Client: What are we starting from, and how does it sit?

Consultant: The target is a STAS domain-containing protein from Telmatospirillum: MDFEIKDFGGASELWLRGRLTFDANVTFRTIFETLGKKHGQRITADISGLDFIDSAGLGMLLLLKEASGDRLTLRSPRGQVNRLLSACHFHTIVPVTDWGDAAMEAGRDSRMCPAPGL

The binder is a nanobody: DVQLVESGGGLVQPGGSLRLSCAASGRTLGTDAVGWFRQAPGKAREFVVAILRNGGTVDAVSLEGRFTISRDNAKNTVYLQINSLRPEDTAVYYCASTSRKVTSQYSFMLWLDYWGQGTLVTVSS

Backbone model:
Amino acid sequence: MDFEIKDFGGASELWLRGRLTFDANVTFRTIFETLGKKHGQRITADISGLDFIDSAGLGMLLLLKEASGDRLTLRSPRGQVNRLLSACHFHTIVPVTDWGDAAMEAGRDSRMCPAPGL
Amino acid sequence: DVQLVESGGGLVQPGGSLRLSCAASGRTLGTDAVGWFRQAPGKAREFVVAILRNGGTVDAVSLEGRFTISRDNAKNTVYLQINSLRPEDTAVYYCASTSRKVTSQYSFMLWLDYWGQGTLVTVSS
Repeated sequence: MDFEIKDFGGASELWLRGRLTFDANVTFRTIFETLGKKHGQRITADISGLDFIDSAGLGMLLLLKEASGDRLTLRSPRGQVNRLLSACHFHTIVPVTDWGDAAMEAGRDSRMCPAPGL
Repeated sequence: DVQLVESGGGLVQPGGSLRLSCAASGRTLGTDAVGWFRQAPGKAREFVVAILRNGGTVDAVSLEGRFTISRDNAKNTVYLQINSLRPEDTAVYYCASTSRKVTSQYSFMLWLDYWGQGTLVTVSS
């Protein structure tokens, strides 16, 4: 998993690439510590470069929400990430913009949604 | 200066049971969060089960409740009980811990700074 952080003076843009799973935990610790230094900073996480997310990854996104003082927005989920976030109704917790081609396709069956964190 | 040492691995038959131990030295675990992980040959390391600082436990749903964690603070040791063993449970099993005051499963995995060397479990008929 790779990342880039762009600082806009009181807001941050986080670009994620690859797989957001437990194996990303060390990299994500760096992100969390970097972004968590000030309360309430708005964070936009561009996830267009993520090709996979699991329950650990959902937990990591919730930690970003905390670090942002509840001002996290996710941008451009694609593929499996789009499907998982849609199945979880994750937009009800964290705003999501610029959904992929198949936005909101799994609305009725929340059994596809793993518990965040594990 | 914390050291974790796993033991209790070996060869077992399918359907059997095994208890692994994770003994700590250099620091009293106390209520530190501790987790078990495993890595099968050629596969990524995966989460098995953890006991969190608040005493709550979390297990991987795909393992169907066959894995149980417990703590014995008198021996500074955490155990993994594995029941109904299957060939796909063959792996090196690791324990890991954090000294951070985490009570959330969301943050637990970020702070696993202490790892054991692993113990091999082989399930074969």

Numbering runs sequentially along each chain, not by an antibody scheme. Every structure and outcome here is a computed prediction, not a laboratory measurement. The starting nanobody has no reliably predicted position on the target.

Client: In round one, is complex formation favoured or disfavoured by p.Tyr106Met with p.Leu110Phe, in the binder's CDR3 loop?

Consultant: Disfavoured, by prediction. One aromatic ring goes and another arrives, but neither design docks convincingly, so contacts offer no explanation.

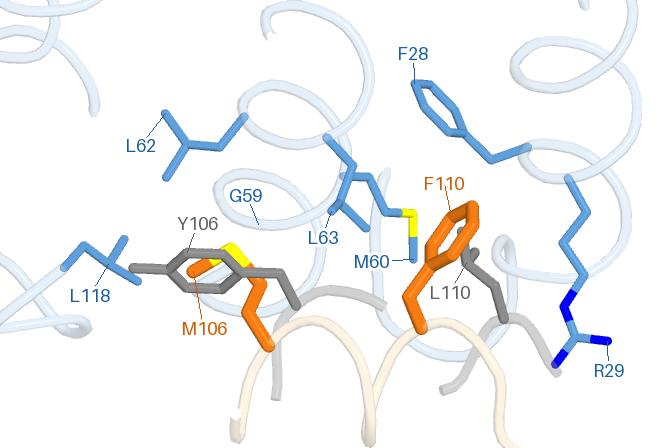
Edits p.Tyr106Met and p.Leu110Phe with target Phe28, Arg29, Gly59 and Leu63; old side chains are gray, new ones orange and target residues blue. In every panel, a dashed line is a polar contact in that particular model; the description keeps to bonds found in a majority of the models.

Client: Give me a call on p.Tyr106Phe with p.Ser107Ile: keep, cut, or indifferent?

Consultant: Cut; predicted binding worsens. Both CDR3 positions lose a hydroxyl and become greasier, yet the binder's placement stays uncertain.

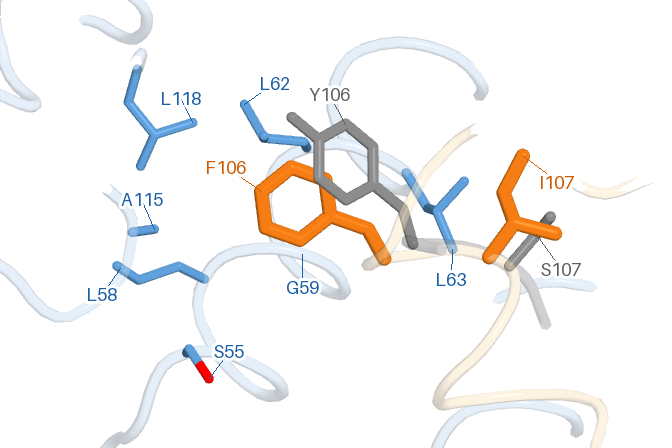
Edits p.Tyr106Phe and p.Ser107Ile with target Ser55, Gly59, Leu62 and Leu63.

Client: Your verdict on p.Val58Phe in CDR2 with p.Tyr106Leu: tighter, looser, or the same?

Consultant: Looser, as modelled. CDR2 gains a ring and CDR3 loses one, with no dependable interface to show why that hurts.

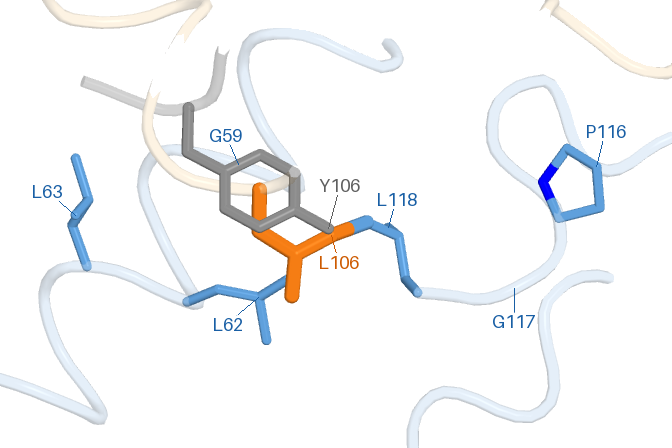
Edit p.Tyr106Leu with target Gly59, Leu62 and Leu63.

Client: Do p.Leu110Ile and p.Asp113Val make the association less stable?

Consultant: Yes, it is predicted to be less stable. They reshape one CDR3 side chain and remove a negative charge, but the docking remains unresolved and neither can be singled out.

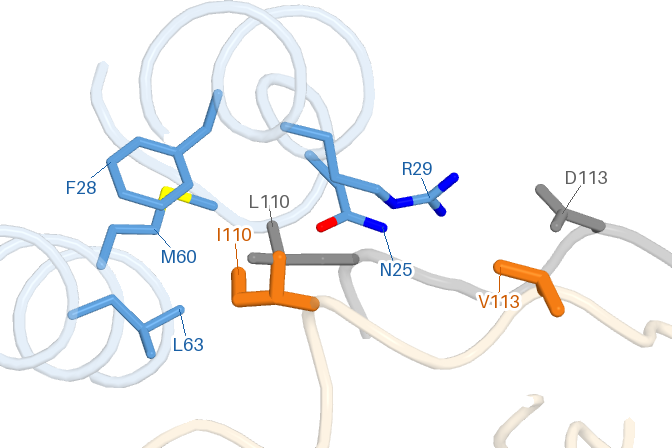
Edits p.Leu110Ile and p.Asp113Val with target Asn25, Phe28, Arg29 and Leu63.

Client: Do p.Arg100Tyr and p.Tyr106Leu favour the complex?

Consultant: They are computed to disfavour it. CDR3 gives up a positive charge and shrinks at 106, again without trustworthy contacts to interpret.

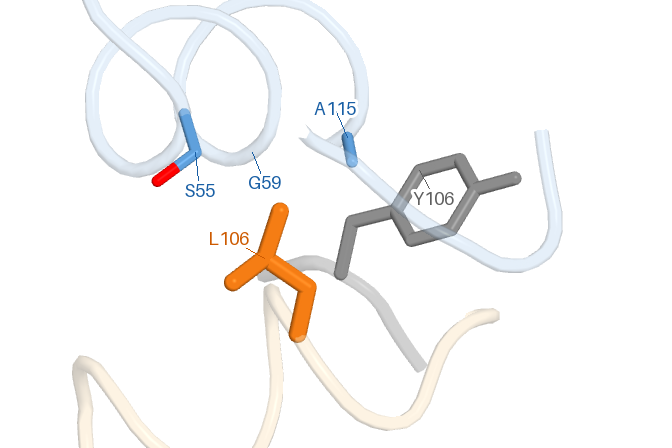
Edit p.Tyr106Leu with target Ser55, Gly59 and Ala115, the old binder overlaid on the new pose.

Client: Keep or cut p.Val58Tyr with p.Leu110Tyr?

Consultant: Cut; binding is expected to worsen. Two aliphatic side chains become larger, partly polar rings, and no clear binding mode emerges. The starting sequence remains the best design so far.

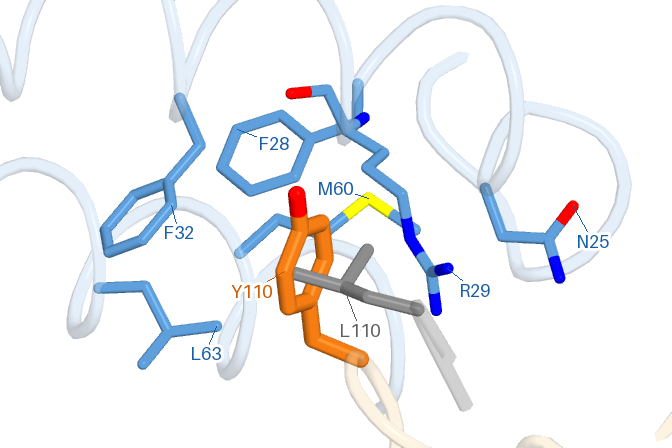
Edit p.Leu110Tyr with target Asn25, Phe28, Arg29 and Phe32.

Client: Tighter, looser, or the same with p.Tyr106Trp and p.Asp113Glu?

Consultant: Tighter in the prediction, and both carry forward. The binder now has a defined position, with Trp106 lying against target Ser55, Gly59, Leu62 and Leu63. Glycine has no side chain, so it plausibly leaves room on the helix for a broad indole ring, flanked by leucines. Glu113 makes no lasting target contact. That points toward the tryptophan, though the pairing leaves the credit unproven.

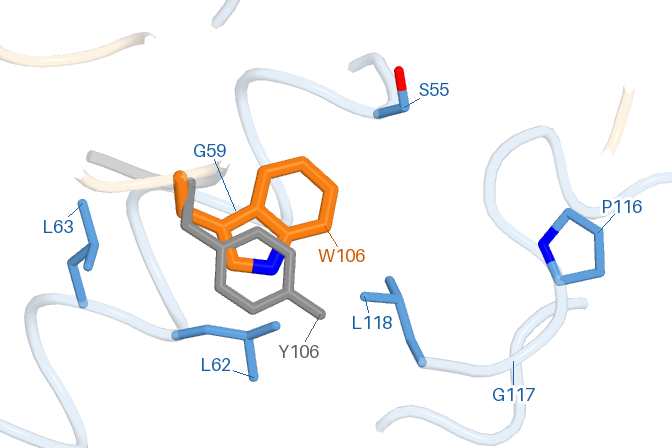
Edit p.Tyr106Trp with target Ser55, Gly59, Leu62 and Leu63.

Client: On that design, do p.Ser107Ala and p.Leu110Thr destabilize the association?

Consultant: Yes, predicted stability falls sharply, and the docking becomes uncertain. Before the edits, binder Ser107 only grazes target Leu63, whereas Leu110 nestles among target Asn25, Phe28, Arg29 and Leu63, its backbone hydrogen-bonded to Arg29. Smaller, polar threonine probably fills that largely greasy site poorly, although the alanine may contribute.

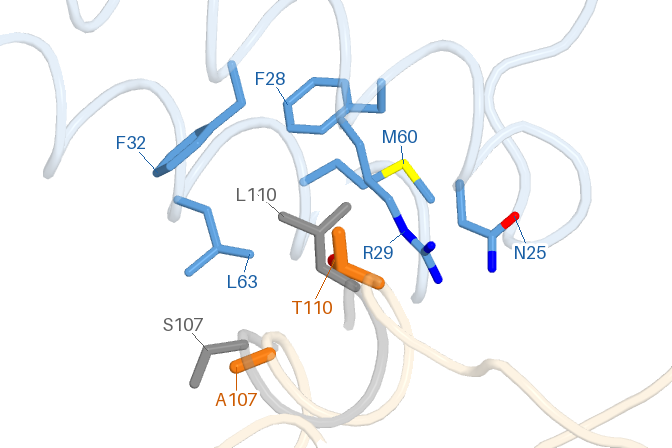
Edits p.Ser107Ala and p.Leu110Thr with target Asn25, Phe28, Arg29 and Leu63.

Client: Is complex formation favoured or disfavoured by p.Leu110Tyr alone?

Consultant: Strongly disfavoured, by prediction. Leucine's contacts give way to an uncertain placement, and here one edit is responsible. The site around target Phe28 and Leu63 may be too cramped for the ring, or unwelcoming to its hydroxyl.

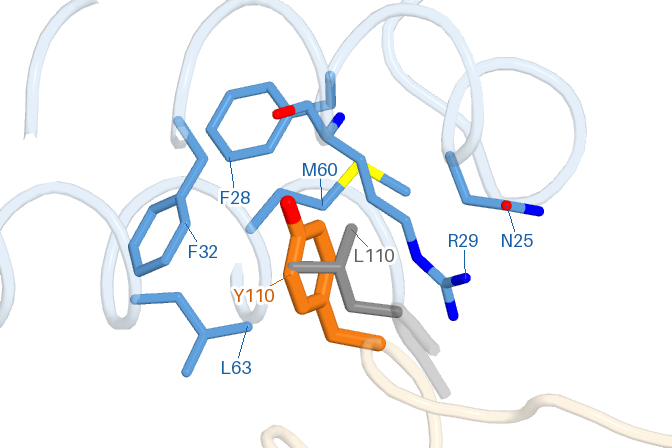
Edit p.Leu110Tyr with target Phe28, Arg29, Phe32 and Leu63.

Client: What is your call on p.Ser107Ala with p.Leu110Phe?

Consultant: Cut; modelled binding worsens greatly, and the defined pose is again lost. Phenylalanine has no hydroxyl, which suggests that an aromatic ring itself fits leucine's site badly. The accompanying alanine keeps that inference tentative.

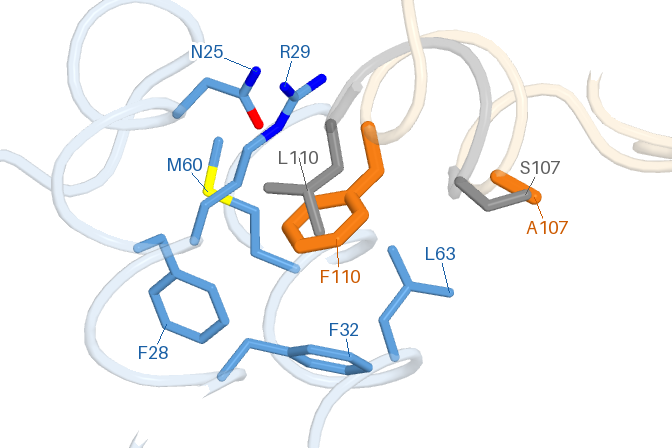
Edits p.Ser107Ala and p.Leu110Phe with target Phe28, Arg29, Phe32 and Leu63.

Client: And your verdict on p.Leu112Val, also in CDR3?

Consultant: Much tighter, as predicted, making this the best design so far. Leu112 rests on target Phe22 and hydrogen-bonds through its backbone to target Arg29. Valine keeps the bond but gives up the Phe22 contact. Meanwhile, binder Met109 gains a backbone hydrogen bond to target Asn25 and packing against target Met60. The shorter side chain may let the loop seat more closely, so an edit can pay off through its neighbours.

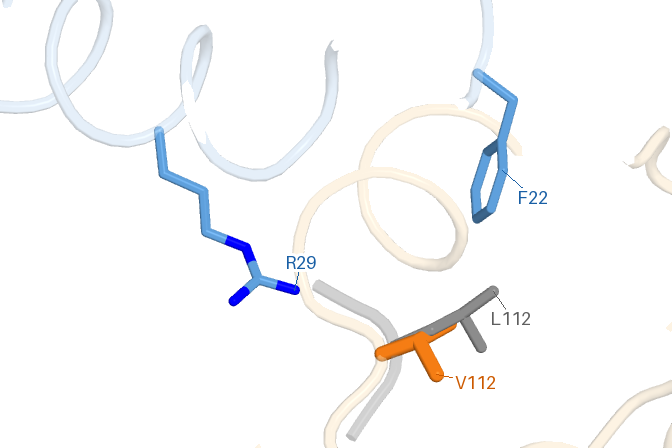
Edit p.Leu112Val with target Phe22 and Arg29.

Client: Do p.Leu110Ile and p.Trp111Tyr make the association less stable?

Consultant: No, it is predicted to become more stable, and both carry forward. Ile110 retains leucine's backbone bond and its contacts, which by now include target Phe32. Like tryptophan, Tyr111 lies against target Arg29, Phe32 and Glu33, but it adds a hydrogen bond to Glu33, a good partner for a hydroxyl. Binder Arg100 also gains a salt bridge to Glu33. These polar links may explain the gain, but neither edit is tested alone.

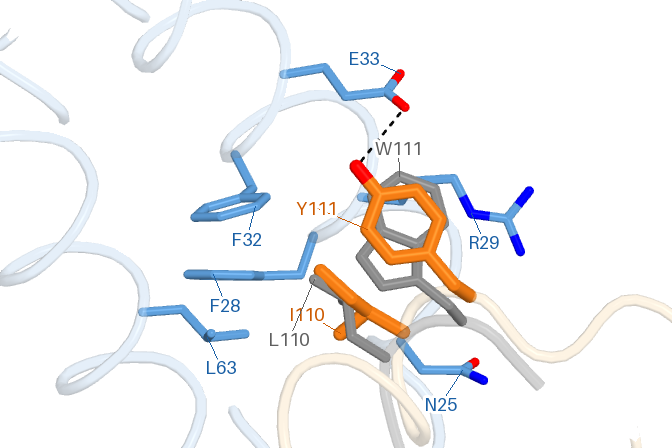
Edits p.Leu110Ile and p.Trp111Tyr with target Phe28, Arg29, Phe32 and Glu33.

Client: Do p.Ser107Asp and p.Ile110Ala favour or disfavour the complex?

Consultant: They heavily disfavour it in the model, leaving no reliable pose. Alanine's methyl group probably cannot replace isoleucine's packing against target Phe28, Phe32 and Leu63. Aspartate also puts a charge where serine brushes Leu63, so either edit could do harm.

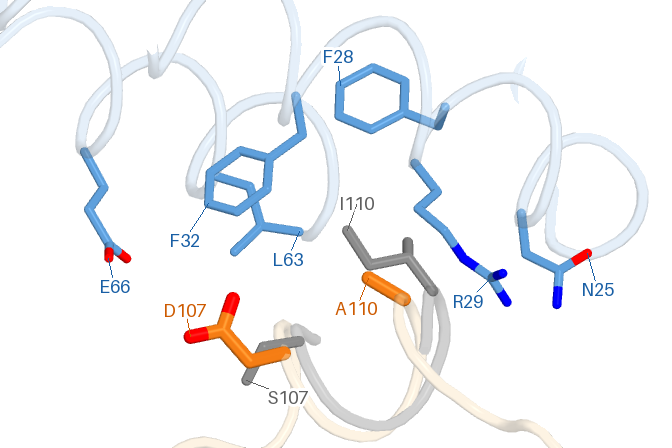
Edits p.Ser107Asp and p.Ile110Ala with target Phe28, Phe32, Leu63 and Glu66, the variant overlaid on the earlier pose.

Client: Keep, cut, or indifferent on p.Ile110Pro?

Consultant: Cut; predicted binding is far worse, and the placement becomes unclear. Proline is nonpolar, but it reaches less far and constrains the backbone. That could spoil both isoleucine's packing and the loop shape supporting the hydrogen bond to target Arg29.

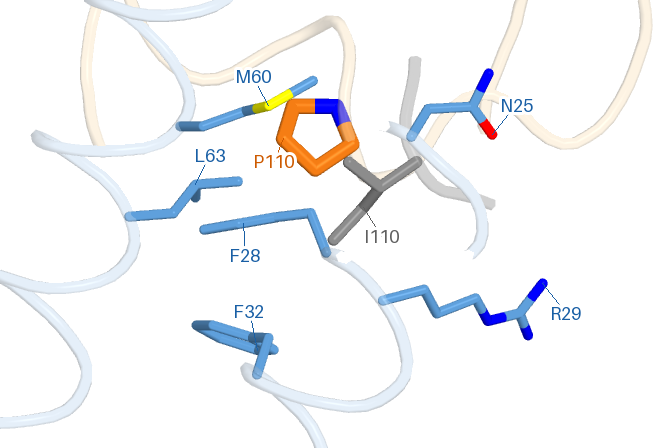
Edit p.Ile110Pro with target Phe28, Arg29, Phe32 and Leu63.

Client: Tighter, looser, or the same with p.Asp32Asn in the binder's CDR1?

Consultant: About the same, by prediction, so it is not adopted. Neither side chain consistently touches the target, which is probably why removing the charge matters little.

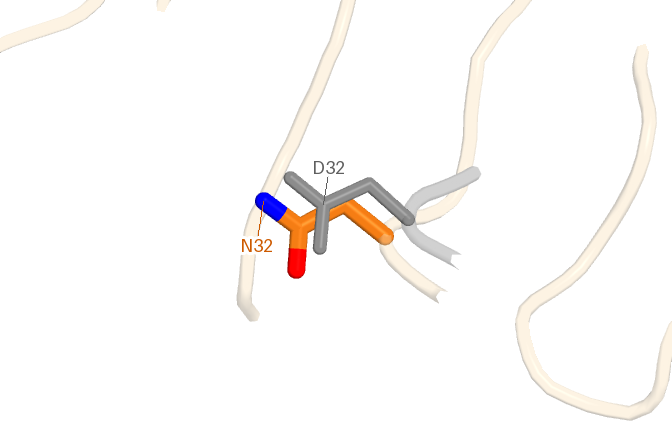
Edit p.Asp32Asn, with no target residue close enough to draw.

Client: Do p.Asn54Arg in CDR2 and p.Val102Pro in CDR3 make the association less stable?

Consultant: No, computed stability is about the same, and neither carries forward. Both positions lack persistent target contacts before and after, so the added charge and rigidity seem to fall outside the interface.

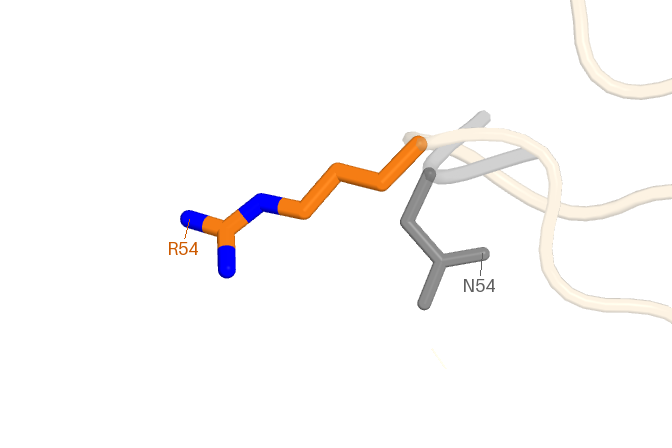
Edits p.Asn54Arg and p.Val102Pro, with no target residue close enough to draw.

Client: Which design comes out best overall?

Consultant: The one combining p.Tyr106Trp, p.Leu110Ile, p.Trp111Tyr, p.Leu112Val and p.Asp113Glu: DVQLVESGGGLVQPGGSLRLSCAASGRTLGTDAVGWFRQAPGKAREFVVAILRNGGTVDAVSLEGRFTISRDNAKNTVYLQINSLRPEDTAVYYCASTSRKVTSQWSFMIYVEYWGQGTLVTVSS

It is predicted to bind far better than the start, with a confidently modelled interface on a mostly helical surface of the target.

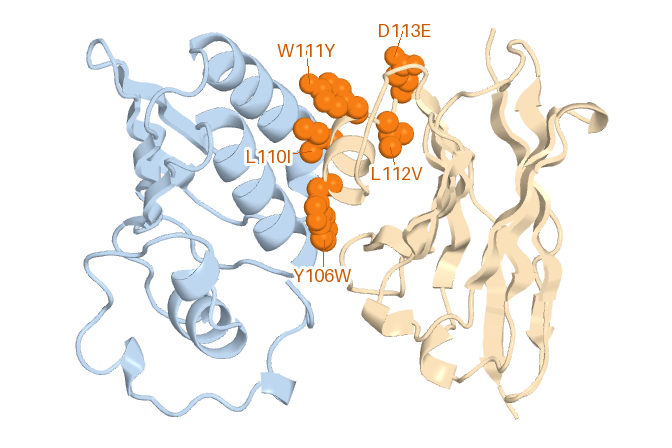
The whole final complex, with the target pale blue, the binder pale orange and side chains that differ from the start as orange spheres.

Client: So what does this target want from a binder?

Consultant: The predictions favour a CDR3 with closely fitted hydrophobic side chains and a few polar links. Position 110 suits a medium, branched aliphatic residue, leucine or isoleucine, against target Asn25, Phe28, Arg29, Phe32 and Leu63. At 106, they favour tryptophan's broad ring over target Ser55, Gly59 and Leu63. At 112, compact valine does better than leucine.

Binder Met109 supplies a flexible, greasy chain against target Phe22, Ala56 and Met60, while framework Phe37, Arg45 and Trp115 also pack around Phe22. For polar links, the favoured design pairs Tyr111's hydroxyl and Arg100's positive charge with target Glu33, and makes backbone hydrogen bonds from 109 to target Asn25 and from 110 and 112 to target Arg29.

The predictions argue against tyrosine or proline at 110, and probably phenylalanine, threonine and alanine too, though those come only alongside other edits. They offer little reward for the edits tried at binder positions 32, 54 and 102, which make no steady contact with the target.